Varying a nanobody against alkylmercury lyase

The target is alkylmercury lyase from Arthrobacter.

Target sequence: MIELLIINDCPNSAPAKDLFLRALALEGLDPRSLAVKVIENDDDAAAADFHGSPSFVMDGQDLFPATGEPAVSCRVYATETGLAGLPELDVLRRAIRAA

Starting nanobody, numbered sequentially like the target: EVQLVESGGGLVQPGGSLTLSCAASGFSIRDKYVAWYRQAPGKKRELVAGISSDSIADYMDSVKGRFTISRDNAKNSVYLQMNSLRAEDTAVYYCATYGFEGTGTYQTVKYLWGQGTLVTVSS

Co-folded model of the target and the binder:
């Protein structure tokens, strides 16, 4: 099961869709396996162990594990050039291979 | 009706070049990732190259350096320039894009495929 968890109000939610599909295709996985789910409230965030938009999830596990409380919030990722709203493509590809 | 229509396939000698075109109708490619796949006889359909909405190109290692993907949003088209063709490039080439379908809080991916265009590299 491959899921992208998002909040529609976060600016990186739409680009995350393209990023995940690119990474999946480049890793030889079928992009049709991707489901996009919108997190709307704190109860849904807790149930999904959601730590902000976007979250890249495979087989129920966040590819970028986080600590702290689940939250309906916009997320940042560490990159070579600092904090960004998305991981780098190559980093996401490596996370997919390790999952 | 939404469609992708490939053209530009044909018979070419090894070392030759071809340009494939993928014209979209019924929707805009402006915000779409568009990819070329190919399927050789007896083999699974495989990714060749893709191009993002902001024109970032992705290539499989087998074609990197020989093929160039590009987009022209004004013509609603994507192109694949194929140089230094080899016998193993013989395949039906498909243009594809994807969209997200579903209601509200849940969406899934659907592909749109063209009919394909045959490239034969004779040796």
């Amino acid at each position: 099961m491959i899921e992208l968890l998002i909040i529609n109000d976060c600016p990186n939610s739409a680009p995350a869709k393209d990023l995940f599909l690119r990474a999946l295709a480049l890793e030889g996985l079928d992009p049709r396996s991707l489901a996009v789910k919108v997190i709307e409230n704190d109860d849904d965030a807790a149930a999904a162990d959601f730590h902000g938009s976007p979250s890249f999830v495979m087989d129920g596990q966040d590819l970028f594990p986080a600590t702290g409380e689940p939250a309906v919030s916009c997320r940042v990722y560490a990159t070579e050039t600092g904090l960004a709203g998305l991981p780098e493509l190559d980093v996401l590809r490596r996370a997919i291979r390790a999952a | 009706e939404v469609q992708l229509v490939e053209s530009g396939g044909g018979l070419v000698q090894p070392g030759g070049s071809l340009t494939l075109s993928c014209a979209a109708s019924g929707f805009s490619i402006r915000d779409k990732y568009v990819a070329w796949y190919r399927q050789a006889p007896g083999k699974k359909r495989e990714l060749v190259a893709g191009i993002s909405s902001d024109s970032i190109a992705d290539y499989m290692d087998s074609v990197k350096g020989r093929f160039t993907i590009s987009r022209d949003n004004a013509k609603n088209s994507v192109y694949l320039q194929m140089n230094s063709l080899r016998a193993e490039d013989t395949a039906v080439y498909y243009c594809a894009t994807y969209g997200f379908e579903g209601t509200g809080t849940y969406q899934t991916v659907k592909y749109l495929w063209g009919q394909g265009t045959l490239v034969t590299v004779s040796s």

All structures and outcomes described here are computed predictions, and none is a laboratory measurement.

Step 1. What does D58Y+Y111L do to the starting nanobody, the first parent sequence? The binder's Asp58, in CDR2, forms a salt bridge with target Arg22 and rests against Leu26. Its Tyr111, in CDR3, lies against target Pro31 and Arg32.

Result: The variant ranks far lower. It cannot be placed reliably on the target, so there are no new contacts to read, and the effects of the two mutations cannot be separated.

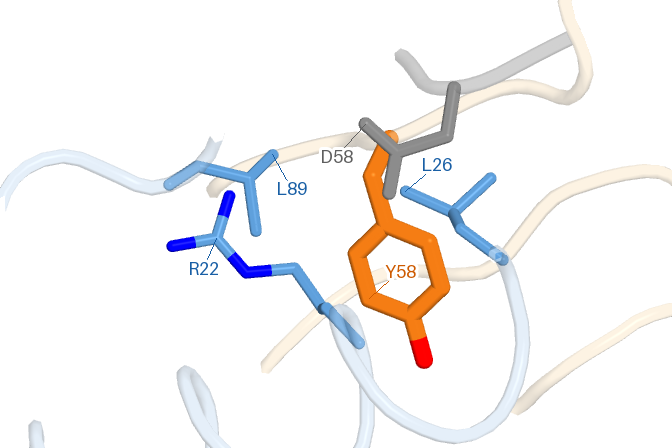
D58Y is shown with the old side chain in gray, the new one in orange, and target Arg22, Leu26 and Leu89 in blue. Here and below, any dashes link polar atoms that lie close in one sampled model; a bond that most other predictions lack is treated as absent in the text.

Step 2. How does D58L fare alone? It puts a hydrophobic side chain where the binder's aspartate meets target Arg22 and Leu26.

Result: It too ranks far lower, with no dependable binding position. Leucine might suit Leu26, but it cannot pair with arginine, which suggests that the charge matters more.

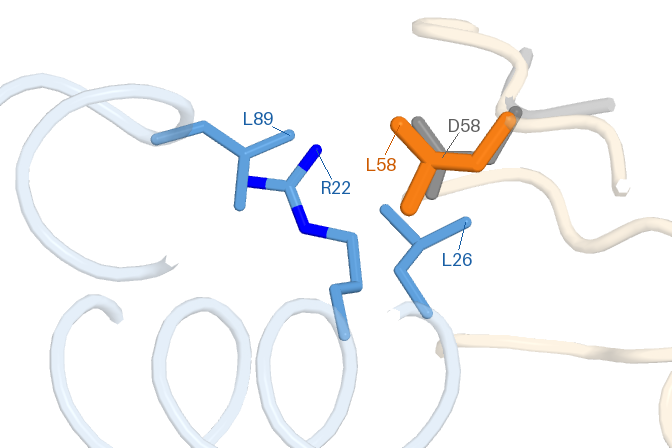
D58L is shown with target Arg22, Leu26 and Leu89.

Step 3. What if the negative charge moves along CDR2, through I56D+D58S? Binder Ile56 only grazes target Arg22, the salt-bridge partner of binder Asp58.

Result: This pair ranks far below the parent sequence, and its placement is again uncertain. An aspartate at binder position 56 apparently cannot stand in for the one at 58.

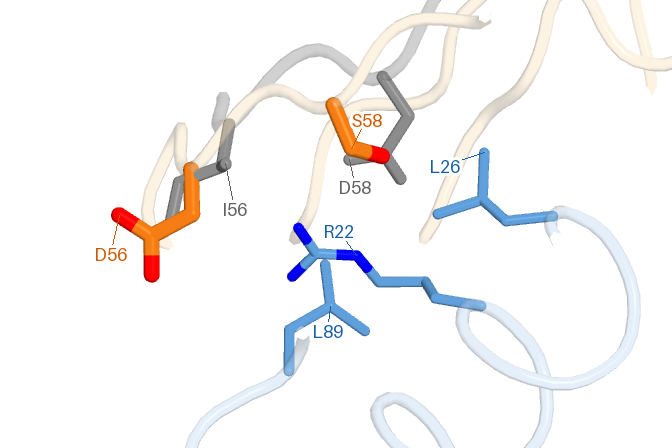
I56D+D58S is shown with target Arg22, Leu26 and Leu89.

Step 4. What follows from Y33R? The binder's Tyr33, in CDR1, lies against target Arg22.

Result: The design ranks lower. Arg33 makes a salt bridge with target Asp18 and still touches Arg22, but this brings two positive charges together. Their repulsion probably outweighs the new pairing.

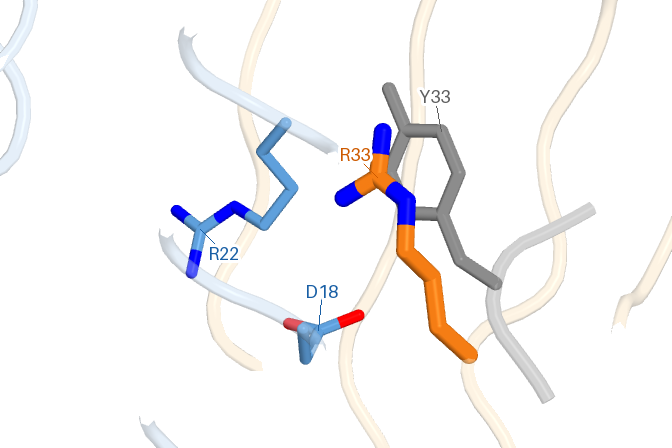
Y33R is shown with target Asp18 and Arg22.

Step 5. How does CDR3 respond to Y106V+Q107L? Binder Tyr106 covers target Ala35 and Lys37. Binder Gln107 hydrogen-bonds to target Lys17 and, backbone to backbone, to Val36.

Result: The variant ranks lower. Val106 only brushes target Val36 and Lys37, while Leu107 keeps the backbone bond but loses the one to Lys17. Either the reduced cover of the target strand or the missing polar contact could be responsible.

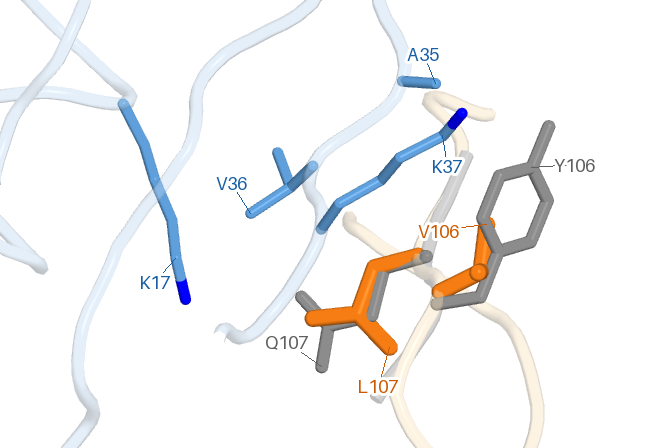
Y106V+Q107L is shown with target Lys17, Ala35, Val36 and Lys37.

Step 6. What about Y98F+G104P, also in CDR3? Binder Tyr98 rests on target Leu21, and binder Gly104 just reaches target Val38.

Result: This pair ranks far higher and becomes the parent sequence. Phe98 touches target Pro31 as well as Leu21, and Pro104 makes light contact with target Asn8 and Val38. Phenylalanine may suit the nonpolar patch, or proline may stiffen the loop in a useful shape; this step alone cannot say which.

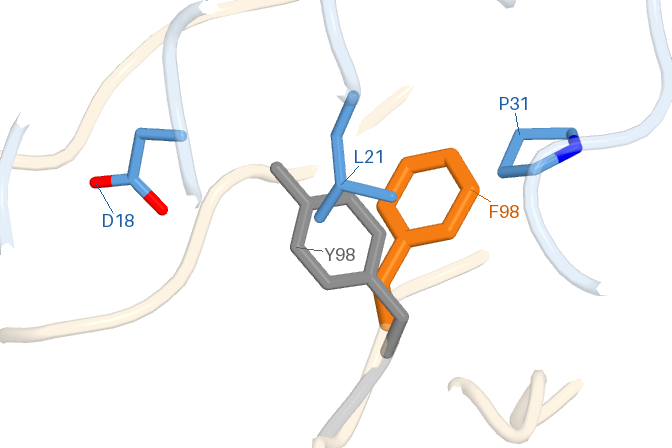
Y98F is shown with target Asp18, Leu21 and Pro31.

Step 7. What does I56E do with Asp58 still in place? The binder's Ile56 has only a glancing contact with target Arg22.

Result: The design ranks higher, and I56E is carried forward. Glu56 forms a salt bridge with Arg22, which binder Ser52 now touches too, while binder Tyr111 leaves target Pro31. A second acid near the arginine plausibly complements its charge.

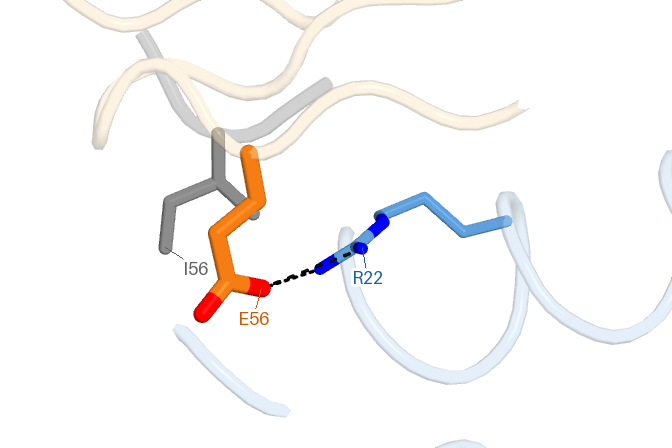
I56E is shown with target Arg22.

Step 8. With Glu56 now in the binder, how does D58F fare? Asp58 still pairs with target Arg22 and touches Leu26.

Result: The variant ranks far lower and has no reliable placement. Even with another acid nearby, a nonpolar ring seems unable to replace the aspartate.

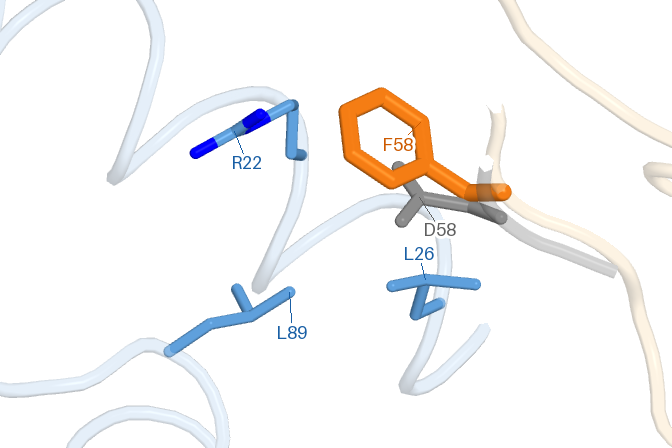
D58F is shown with target Arg22, Leu26 and Leu89.

Step 9. What happens with E56W+Y106V? Binder Glu56 pairs with target Arg22, and binder Tyr106 lies over target Ala35 and Lys37.

Result: Together they rank far lower. Trp56 hardly reaches Arg22, binder Ser52 loses touch with it, and Val106 keeps only Lys37. The lost salt bridge and the smaller side chain at 106 may both contribute.

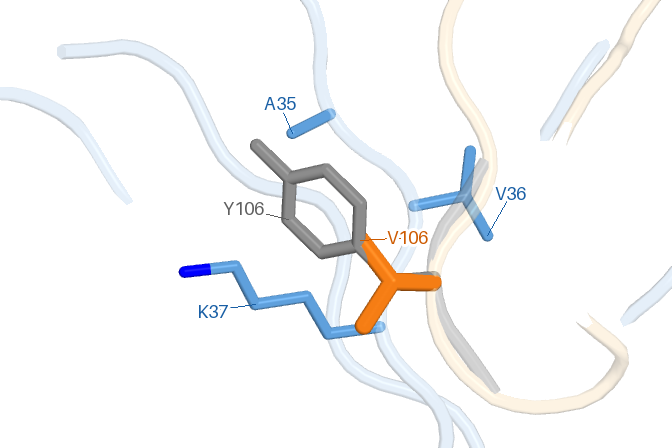
Y106V is shown with target Ala35, Val36 and Lys37.

Step 10. Where does Q107I+V109A land? Binder Gln107 bonds to target Lys17 and the Val36 backbone, while binder Val109 nestles among target Pro31, Arg32 and Leu34.

Result: It ranks far below the parent sequence. Ile107 keeps the backbone bond and leans on Val36. Ala109 makes a backbone hydrogen bond with Leu34 but loses the valine's packing. Binder Tyr33 also parts from target Leu21, and binder Tyr111 loses a hydrogen bond to target Asp30. Backbone pairing apparently cannot make up for these side-chain losses.

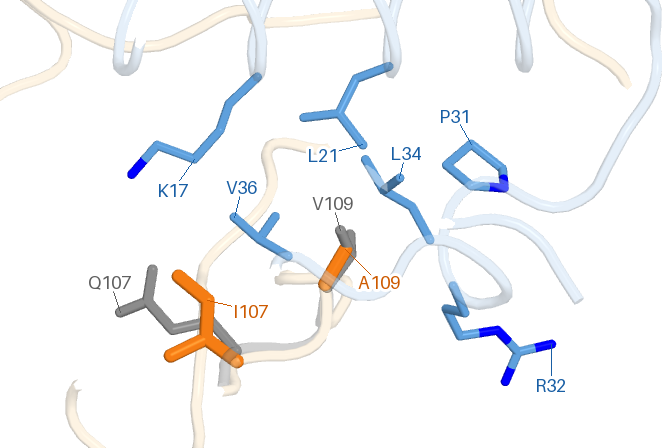
Q107I+V109A is shown with target Lys17, Leu21, Pro31, Arg32, Leu34 and Val36.

Step 11. What do the conservative mutations D58N+Y111F do? Binder Asp58 meets target Arg22 and Leu26, and binder Tyr111 hydrogen-bonds to target Asp30 while lying against Arg32.

Result: The pair ranks far lower. Asn58 keeps the Leu26 contact but offers Arg22 a hydrogen bond in place of a salt bridge. Phe111 touches target Pro31 and Arg32 without bonding to Asp30, and target Leu21 trades contact with binder Tyr33 for Val109. The missing charge is the likelier cause, given the other replacements at 58, though it is not isolated here.

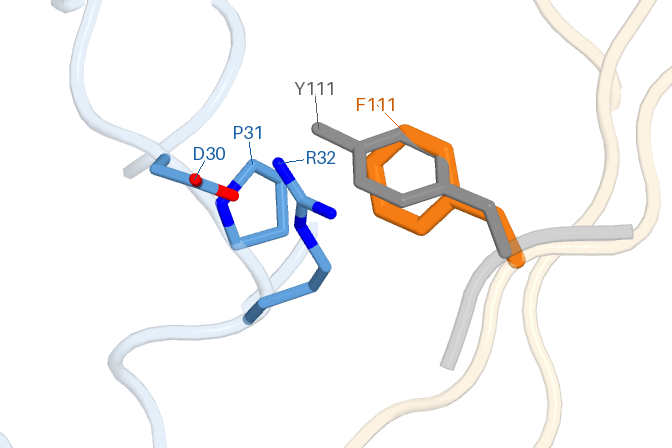
Y111F is shown with target Asp30, Pro31 and Arg32.

Step 12. What is the effect of T105R? Binder Thr105 touches target Val38 and Glu40 and shares a backbone hydrogen bond with Val38.

Result: The rank is about the same, so the parent sequence stays. Arg105 keeps the backbone bond and adds a salt bridge to Glu40, but no longer packs against Val38, and binder Ser52 leaves target Arg22. The gains and losses may cancel.

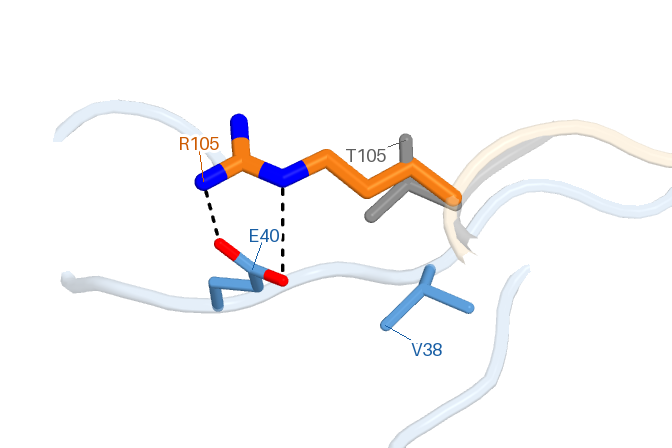
T105R is shown with target Val38 and Glu40.

Step 13. How does Y111S compare? It removes the binder ring that lies against target Arg32, along with the hydroxyl that bonds to target Asp30.

Result: The variant ranks higher and takes over as the parent sequence. Ser111 still touches Arg32 but does not bond to Asp30. Binder Phe100 gains target Leu34, and binder Val109 gains target Leu21. Meanwhile, target Arg22 loses its Ser52 contact and Glu56 salt bridge, and target Glu40 loses binder Thr105. A smaller residue may let CDR3 settle onto the hydrophobic surface, though the contacts give a mixed picture.

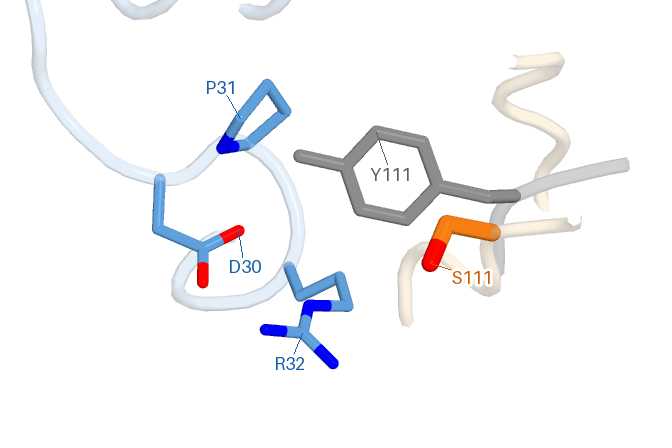
Y111S is shown with target Asp30, Pro31 and Arg32.

Step 14. What if F98Y restores the starting residue? Binder Phe98 sits against target Leu21 and Pro31.

Result: The design ranks about level, and Phe98 is retained. Tyrosine makes the same contacts, so its hydroxyl seems to matter little. This points to G104P as the likelier source of the gain in step 6, although the surrounding sequence has since changed.

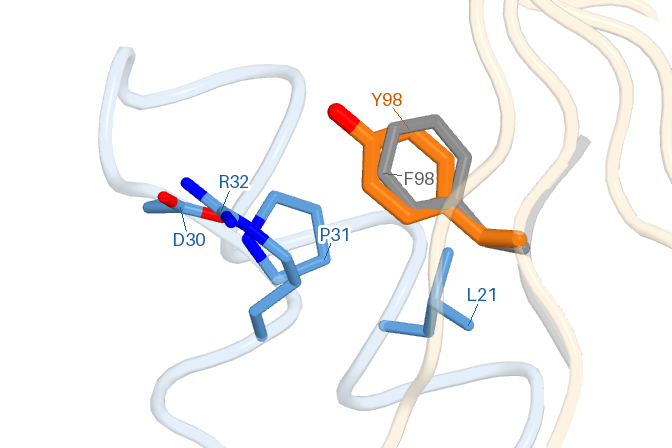
F98Y is shown with target Leu21, Asp30, Pro31 and Arg32.

Step 15. What comes of Y33F+F98Y? Binder Tyr33 touches target Leu21 and Arg22, and binder Phe98 touches target Leu21 and Pro31.

Result: The rank hardly moves, and neither mutation is kept. Phe33 adds target Ala25, Tyr98 exchanges target Leu21 for Arg32, and binder Ser53 gains a hydrogen bond to target Asp18. Either aromatic residue appears acceptable at both positions.

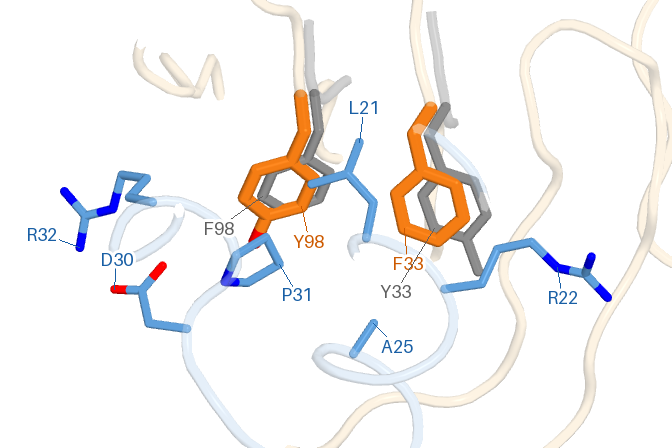
Y33F+F98Y is shown with target Leu21, Arg22, Ala25, Asp30, Pro31 and Arg32.

Step 16. What does S53V do in CDR2? In the parent sequence, Ser53 only skims target Asp18.

Result: It ranks roughly even with the parent sequence and is not adopted. Val53 is just as loosely in touch with Asp18, which suggests a peripheral position. The salt bridge from binder Glu56 to target Arg22 returns without evident benefit.

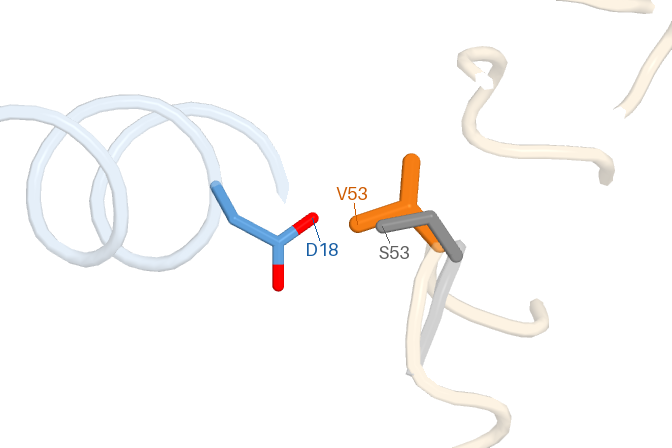
S53V is shown with target Asp18.

The best design overall comes from step 13. It carries I56E+Y98F+G104P+Y111S, ranks far higher than the start, and has a confidently predicted interface.

Final sequence: EVQLVESGGGLVQPGGSLTLSCAASGFSIRDKYVAWYRQAPGKKRELVAGISSDSEADYMDSVKGRFTISRDNAKNSVYLQMNSLRAEDTAVYYCATFGFEGTPTYQTVKSLWGQGTLVTVSS

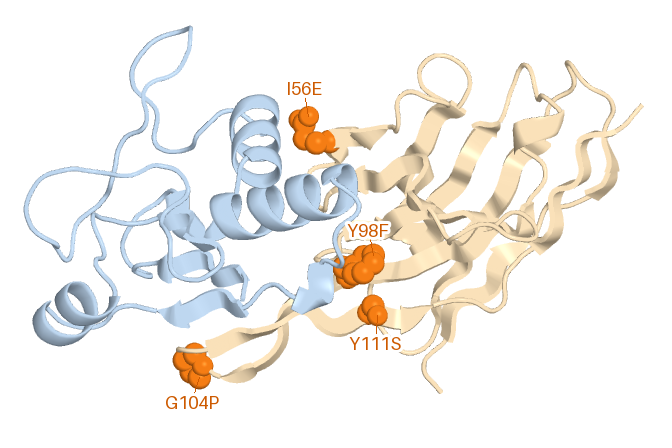
The whole final complex is shown with the target in pale blue, the binder in pale orange, and the side chains that differ from the start as orange spheres.

What does this target want from a binder? Most consistently, the predictions favor aspartate at binder position 58, facing Arg22 on the target helix. Every variant without it ranks far lower. Glutamate at 56 is a useful addition, although its salt bridge comes and goes and is absent from the final model. Nearby, binder position 33 suits tyrosine or phenylalanine, and framework residues Leu47 and Met60, never varied here, supply nonpolar contact with target Leu26.

In CDR3, the predicted interface rests on an aromatic residue at 98, together with Phe100 and Val109, covering the surface around target Leu21, Pro31 and Leu34. The backbones of binder positions 105 and 107 pair with the target strand at Val38 and Val36. The favored designs keep Tyr106 over that strand and Gln107 bonded to target Lys17, although positions 106, 107 and 109 change only in double mutations. Serine is preferred to tyrosine at binder position 111, and proline probably helps at 104.

The predictions argue against removing the charge at binder position 58, putting arginine at 33 beside target Arg22, or trimming the side chains at 106 and 109. They also show that a new salt bridge need not improve a design when it brings like charges together or costs existing packing.